The starting design is an 89-residue helical minibinder set against large ribosomal subunit protein bL9. Every structure and binding effect described here is a computed prediction rather than a measurement.

Target sequence: MAKRVKVVLNETINKLGFTGDLVEVAPGYARNYLIPKGLGVVATPGILRQVEQRRLKELERLKAEKDAAEARKVALETIGRFVIKKQVGEAEAIFGTVTTQEVADAVEAATNQSLDRRGISLPDIHKTGFYQAQIKLHPEVIATVEVQVAPL

Starting binder sequence: GEEDEEEIDVKIERFFKLFRVMMKKSDEKKSDKVRRELEEIFEQYQSGEIDREEVVEQLKEILQEYLSEEGIPKDLVELLFVLVNRLLQ

In silico complex, binder last:
């Protein structure tokens, strides 16, 4: 087996790895390129412990983001229903449709939570009534709420 | 229109579930105390001993006491107060 050197990357390097990755490279590549340019450090036991601590902190941060989104999901679903008032024509038809921005606005008005309309899914709504909306709060967290479309 | 009224036990569990998510770590004694306080408040409400406004005030006091821990996002605290007001509707 050719001798290789373990290096922890300080930056994402195309076709080699991402920041913080432990990679095995040729000694000359490490000595003449990665290390002198500050792109990596030799993976000593101390460095490996630092890399692991950094990875654990990142995992905690990601979990905290997901946990906050889960809390928002539970709260929105417990509130459960948000009302959108529309001008109504004949046979309970509304003028136009209900947009994702209107849902975001209704949720913000009720909860002071700012939502990105691009994360909201709605059926095509043209009458008063009750409909379901899905609100993406995080890549892994989706809240389902009821939207009541009511006359002014 | 007439809204569906959920059983008081379901409302307590939803509030408690949200509260536990916010605390991040289960503290069994603290969690049990909060559950008992919630149950007492809702029982008093169902019996007519306290009105809606007093329930909201007592729930807000519980939230403030237990949310003194650092790291809870402010917008999530606001959402909890909205939830308190809506659960009694």
């Amino acid at each position: 087996m050719a001798k290789r050197v373990k290096v922890v990357l300080n930056e994402t390097i195309n076709k080699l790895g991402f920041t913080g990755d432990l990679v095995e490279v040729a000694p000359g590549y490490a000595r003449n390129y990665l290390i002198p340019k500050g792109l990596g450090v030799v993976a000593t036991p101390g460095i490996l412990r630092q890399v692991e601590q950094r990875r654990l902190k990142e995992l905690e941060r990601l979990k905290a983001e997901k946990d906050a989104a889960e809390a928002r999901k539970v709260a929105l679903e417990t509130i459960g229903r948000f009302v959108i008032k529309k001008q109504v024509g004949e046979a309970e038809a509304i003028f136009g449709t209900v947009t994702t921005q209107e849902v975001a606005d209704a949720v913000e008005a009720a909860t002071n939570q700012s939502l990105d309309r691009r994360g909201i899914s709605l059926p095509d709504i043209h009458k008063t009534g009750f409909y379901q909306a899905q609100i993406k709060l995080h890549p892994e967290v989706i809240a389902t709420v009821e939207v009541q479309v009511a006359p002014l | 229109g007439e809204e569906d009224e959920e059983e008081i036990d379901v409302k307590i569990e939803r509030f408690f579930k949200l509260f536990r998510v916010m605390m991040k770590k289960s503290d069994e004694k603290k969690s049990d105390k909060v559950r008992r306080e919630l149950e007492e408040i809702f029982e008093q409400y169902q019996s007519g001993e306290i009105d809606r406004e007093e329930v909201v005030e007592q729930l807000k006091e519980i939230l403030q006491e237990y949310l003194s821990e650092e790291g809870i996002p402010k917008d999530l605290v606001e959402l909890l107060f909205v939830l308190v007001n809506r659960l009694l509707q």

With residues numbered sequentially along each chain, the site comprises a target helix carrying K63 through I79, plus helical A110 and T111 and loop residues N112 and Q113. From binder helix 1, L18 rests on target A71, V74 and A75, and V21 meets A71. From binder helix 4, L76 touches target A71, L79 nestles among R72, A75, T111 and Q113, V82 meets T111, L83 meets T78, and R86 lies against I79. Binder D75 makes a salt bridge with target R72 and a backbone hydrogen bond to Q113, while binder E78 hydrogen-bonds to target N112.

Each mutant is compared with the reference, the best design so far, which at first is the starting design. Mutations are always in the binder.

## Mutant 1

The mutations are I to F at position 8, L to V at 38, V to I at 82 and R to H at 86. This mutant scores below the reference and is set aside.

No reliable pose emerges, so there are no new contacts to inspect. Binder I8 and L38, in helices 1 and 2, had no lasting contact with the target, whereas V82 and R86 touched target T111 and I79. The cause could lie in the binder's own packing or at the interface.

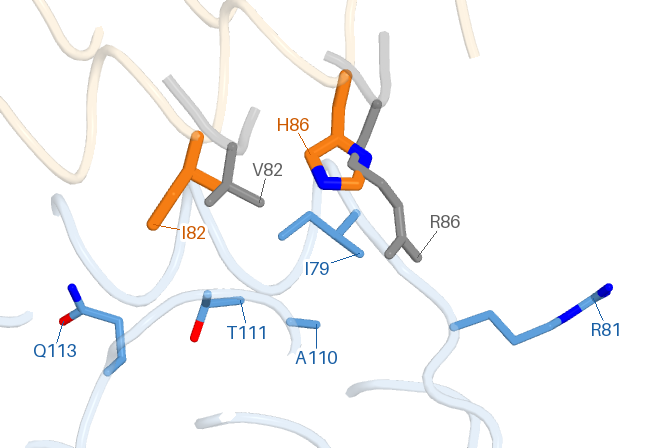
V to I at 82 and R to H at 86 near target I79, T111 and Q113, with old side chains gray, new ones orange and target residues blue. The close-ups each come from a single predicted structure, whose polar contacts are dashed; the discussion ignores those that don't recur across predictions.

## Mutant 2

Here V becomes R at position 10, D becomes P at 27, L becomes V at 83 and R becomes H at 86. The result scores above the reference and replaces it.

Position 10 in helix 1 and loop position 27 stay clear of the target. Binder L83 touched target T78, but the shorter V83 meets A75, T78 and I79, perhaps because it lets the helices settle together. Binder H86 keeps the contact with target I79. The gain, which belongs to the whole set, comes despite binder D75 losing its salt bridge to target R72 and binder L76 leaving target A71.

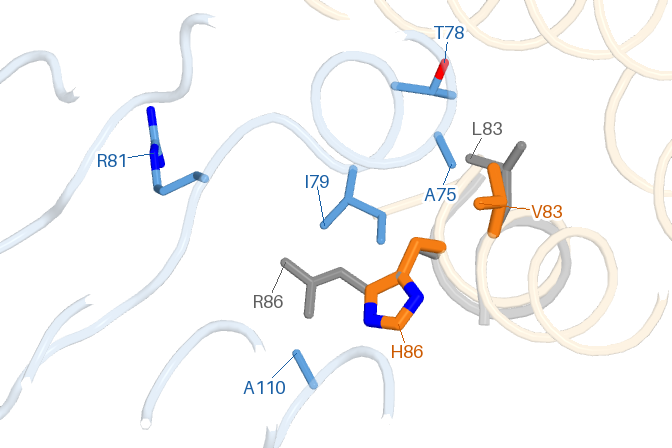
L to V at 83 and R to H at 86, with target A75, T78 and I79.

## Mutant 3

This mutant combines R to L at position 14, L to F at 18, L to F at 76 and L to I at 79. It scores far below the reference, which stands.

The complex cannot be placed with confidence. Binder R14 and L76 only grazed the target, but L18 and L79 were well seated, both touching target A75. A rigid ring at 18 may crowd that surface, and isoleucine, which branches nearer the backbone, may fit differently at 79. Neither idea is tested alone.

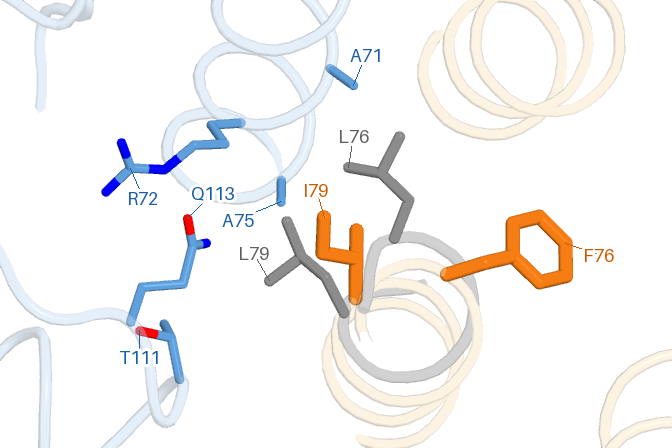
L to I at 79 and L to F at 76, with target A71, R72, A75, T111 and Q113.

## Mutant 4

With M to I at position 22 and Q to A at 46, the design scores far above the reference, and both mutations are carried forward.

Binder M22 in helix 1 had no stable target contact, and I22 just brushes target A71. Position 46 in helix 2 stays out of the interface. The salt bridge from binder D75 to target R72 returns. These small differences hardly explain so large a gain; better packing or helix stability within the binder is one possibility.

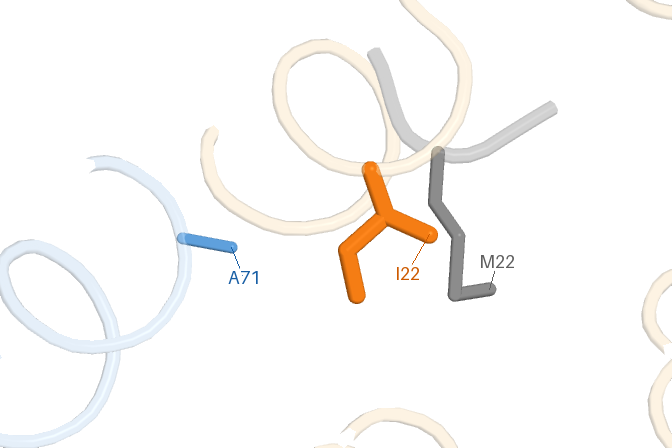
M to I at 22, with target A71.

## Mutant 5

The changes are R to T at position 14, L to Y at 76, V to Y at 82 and V to F at 83. Together they score far below the reference and are dropped.

In the reference, binder R14 lies on target T78, L76 on A68 and R72, V82 on T111, and V83 on A75, T78 and I79. The mutant has no trustworthy pose. Three aromatic rings on one face of helix 4 plausibly hold it off the target, though shortening residue 14 may also matter.

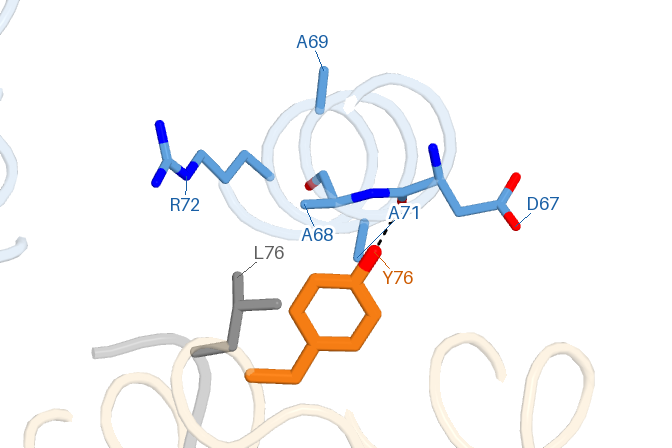
L to Y at 76, with target A68, A71 and R72.

## Mutant 6

Next come L to Y at position 18, K to H at 24, L to I at 79 and V to I at 82. The mutant scores far below the reference, so none is kept.

The prediction settles on no dependable arrangement. Binder K24, in the loop after helix 1, formed salt bridges with target D67 and E70, which a shorter, mostly uncharged histidine is unlikely to match. As in mutant 3, a ring at 18 accompanies isoleucine at 79, so their effects remain entangled with each other and with the change at 82.

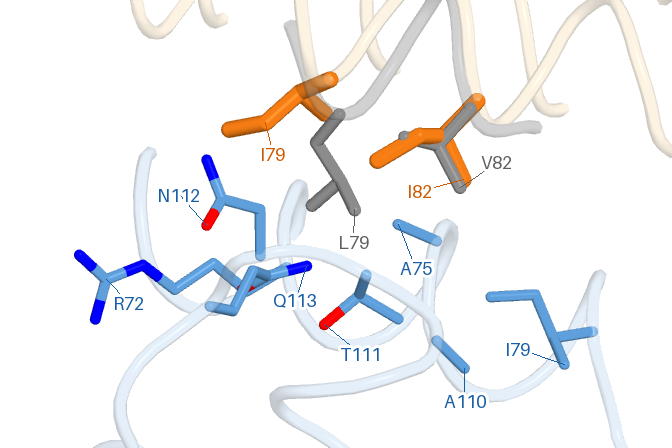
L to I at 79 and V to I at 82, with target R72, A75, T111 and Q113.

## Mutant 7

V changes to Y at position 21 and to W at 83. The pair scores far below the reference and is discarded.

Binder V21 sat against target E70 and A71, and V83 against A75, T78 and I79. With the rings in place, no convincing pose is found. Both valines faced a target alanine, whose tiny side chain allows a close approach, so the likely problem is too much bulk at one or both positions.

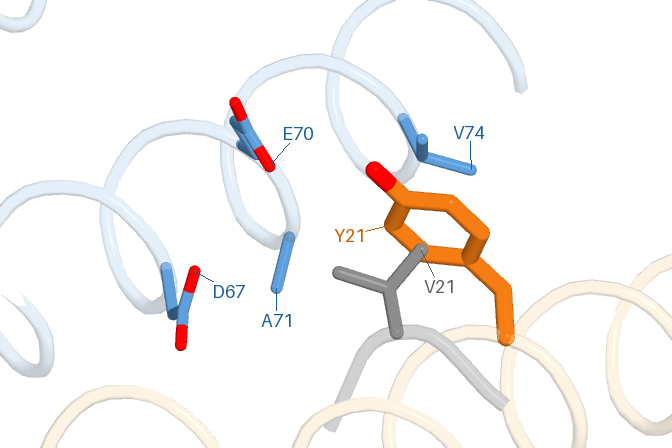
V to Y at 21, with target D67, E70, A71 and V74.

## Mutant 8

This mutant carries D to L at position 75 and H to K at 86. It scores far below the reference, which is retained.

Binder L75 cannot make the salt bridge to target R72 and only skims Q113. Binder K86 still lies against target I79 but lacks the histidine's hydrogen bond to that residue's backbone. Binder L76, V83 and L87 also lose contacts with target R72, I79 and T78, respectively. Removing polar links at both ends of this stretch may loosen helix 4.

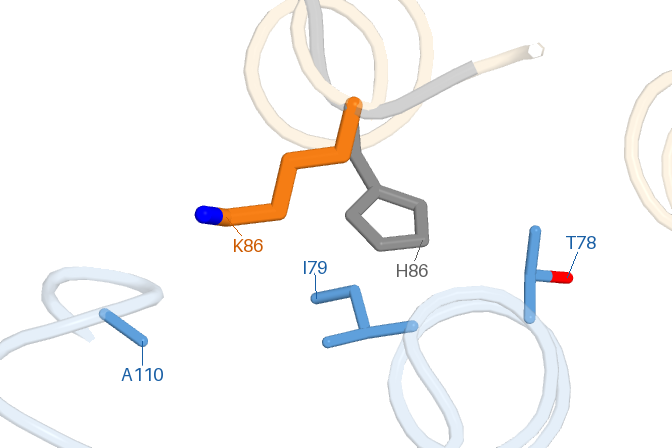
H to K at 86, with target T78, I79 and A110.

## Mutant 9

Two leucines change, L to F at position 76 and L to Q at 79. This design scores far below the reference and goes no further.

The binder shifts on the target. Its F76 meets target A71 instead of A68 and R72. Its Q79 gains target A71 and a hydrogen bond to Q113 but loses T111. In helix 1, binder R14, K17 and L18 lose packing on target T78, V74 and A71, respectively, while other contacts form. The new hydrogen bond apparently cannot repay the shift and the cost of burying a polar amide.

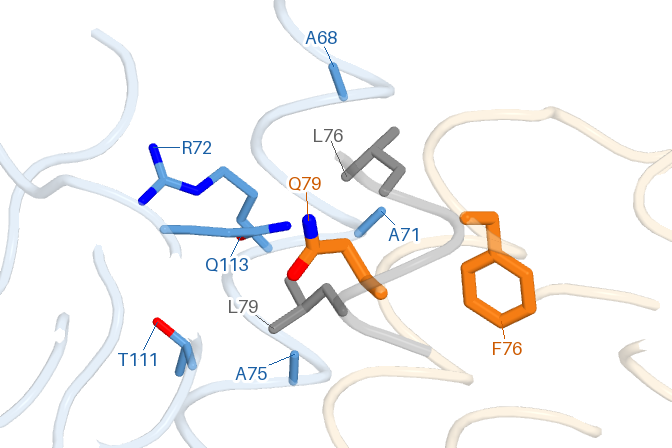
L to Q at 79 and L to F at 76, with target A68, A71, R72, A75, T111 and Q113.

## Mutant 10

The mutations are K to Q at position 24, D to N at 75, L to I at 79 and V to A at 82. The combination scores far below the reference and is not adopted.

Binder Q24 gives up the salt bridges to target D67 and E70, barely reaching D67. Binder N75 trades its salt bridge with target R72 for a backbone hydrogen bond to Q113. Binder I79 gains target L76 but loses T111, which binder A82 still touches. Lost charge pairing is a reasonable explanation, although the packing changes too.

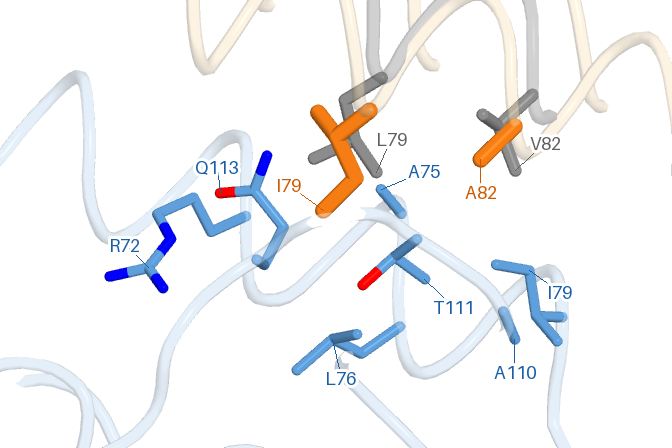
L to I at 79 and V to A at 82, with target R72, A75, L76, T111 and Q113.

## Mutant 11

Substituting L to A at position 76 and V to A at 82 gives a mutant that scores below the reference, and it is left behind.

Binder A76 no longer reaches target A68 or R72, though A82 keeps T111. Binder D75 loses its salt bridge, L79 exchanges target T111 for A71, and V83 loses target I79. Alanine probably leaves too little side chain to brace helix 4 at one or both sites.

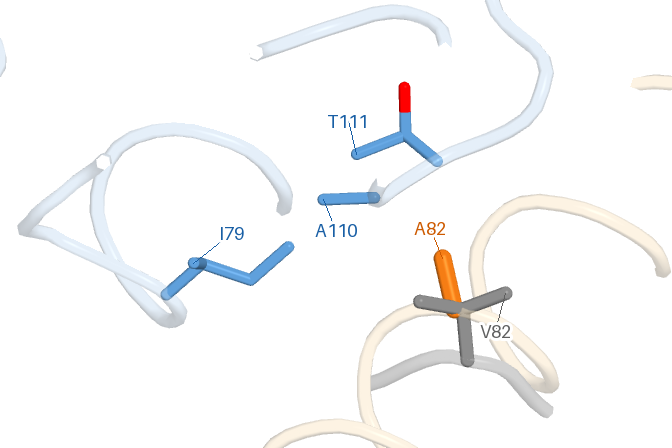
V to A at 82, with target I79, A110 and T111.

## Mutant 12

Here the mutations are E to G at position 2, F to L at 19, V to I at 82 and N to D at 85. They score below the reference, which stays.

Only position 82 holds a target contact, meeting T111 before and after. Binder R14 gains a hydrogen bond to the backbone of target E77, while binder V21, L76 and V83 lose target E70, R72 and I79, respectively. The changes at 2 and 19 in helix 1 or at 85 in helix 4 may act indirectly, but the contacts identify no culprit.

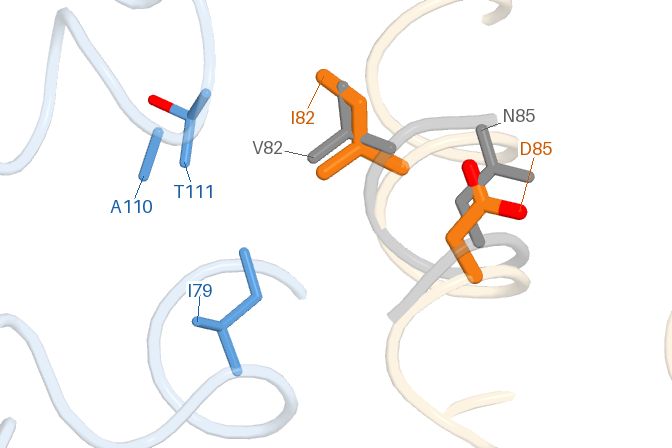
V to I at 82 and N to D at 85, with target I79, A110 and T111.

## Mutant 13

This mutant has V to A at position 21 and K to D at 25. It scores above the reference and takes its place.

Binder A21 keeps target A71 and releases E70. In the loop, K25 had no regular partner, but D25 forms a salt bridge with target K63, despite lying near the like-charged target D67. Binder K24 now also packs against D67, while L18 leaves target A71. The new charge pair and a smaller residue facing the target helix may both help.

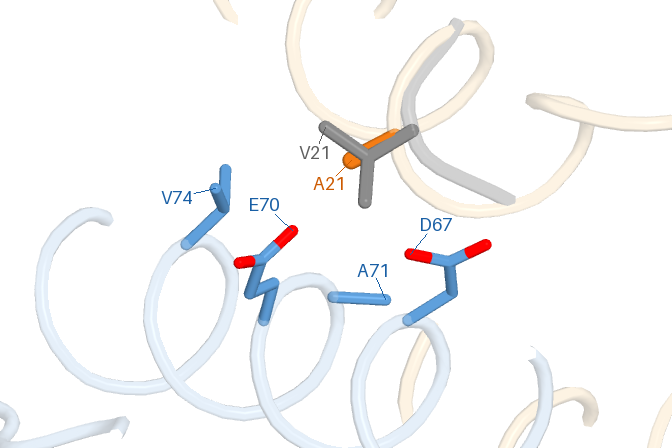
V to A at 21, with target D67, E70, A71 and V74.

## Mutant 14

The changes are L to V at position 18, S to M at 31, S to N at 47 and V to I at 82. Scoring above the reference, this mutant becomes the new one.

Binder V18 keeps target V74 and A75 and adds T78, as binder R14 and L87 stop packing on that threonine. Binder I82 still meets target T111, and positions 31 and 47 in helix 2 remain off the interface. A compact valine may suit the surface better, though it is not tested alone. Isoleucine at 82 has now appeared in both higher- and lower-scoring mutants, so its own effect is unclear.

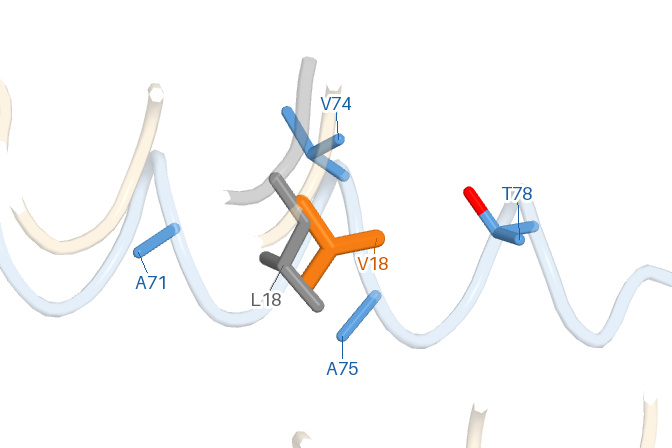
L to V at 18, with target A71, V74, A75 and T78.

## Mutant 15

With I to M at position 82 and H to W at 86, the mutant scores below the reference, and neither mutation is kept.

Binder M82 still touches target T111. Binder W86 spreads over target T78 and I79 but loses the hydrogen bond to the I79 backbone. Binder R14 swaps its hydrogen bond to the target T78 backbone for packing, and V83 loses target I79. The added nonpolar contact seems not to compensate for these losses.

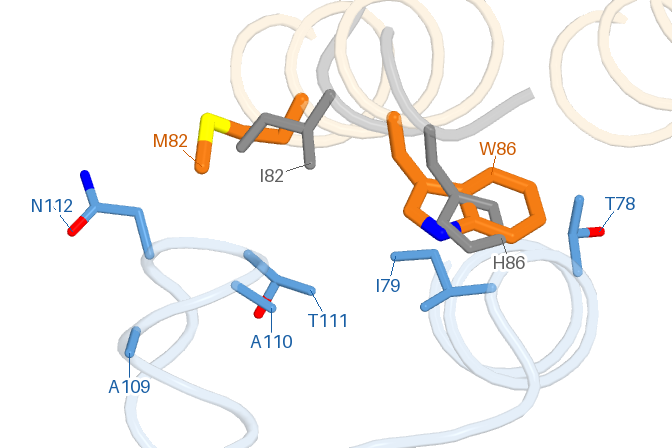
I to M at 82 and H to W at 86, with target T78, I79, A110 and T111.

## The resulting design

The best design is mutant 14, which also carries the mutations of mutants 2, 4 and 13. It scores far above the start, and its interface is predicted with confidence.

Final binder sequence: GEEDEEEIDRKIERFFKVFRAIMKDSPEKKMDKVRRELEEIFEQYANGEIDREEVVEQLKEILQEYLSEEGIPKDLVELLFIVVNHLLQ

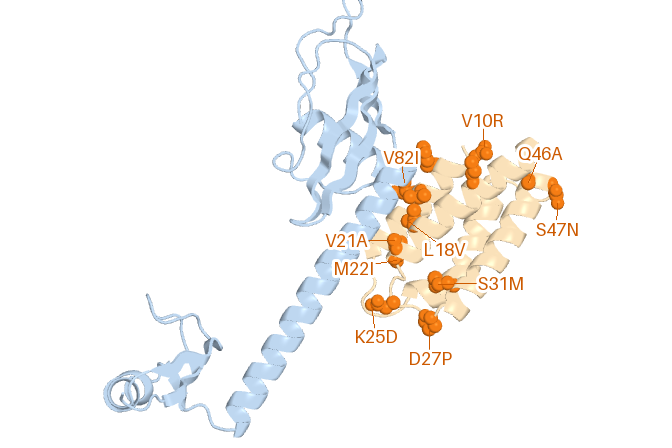
The whole final complex, with the target pale blue, the binder pale orange and side chains that differ from the start as orange spheres.

## What this target wants

Because mutations came in groups, these preferences are inferences. The predictions favor compact nonpolar side chains against the target's A71, V74, A75 and T78: valine at binder 18, alanine at 21 and valine at 83. They favor leucine at binder 76, against target A68, A71 and R72, and at 79, among R72, A75, T111 and Q113. Valine or isoleucine suits binder 82, against target T111.

Around this patch, the predictions favor matched polar partners. Binder K24 pairs with target D67 and E70, D25 with K63, and E78 with N112, while binder R14 and H86 hydrogen-bond to the backbone of target T78 and I79, respectively. Aspartate at binder 75 also appears worth keeping, although its salt bridge comes and goes and is absent from the final model.

The predictions argue against aromatic rings at binder 18, 21, 76, 82 or 83, replacing L79, trimming L76 to alanine, neutralizing K24 or D75, and exchanging H86 for lysine or tryptophan. Every mutant containing such a change scores below its reference.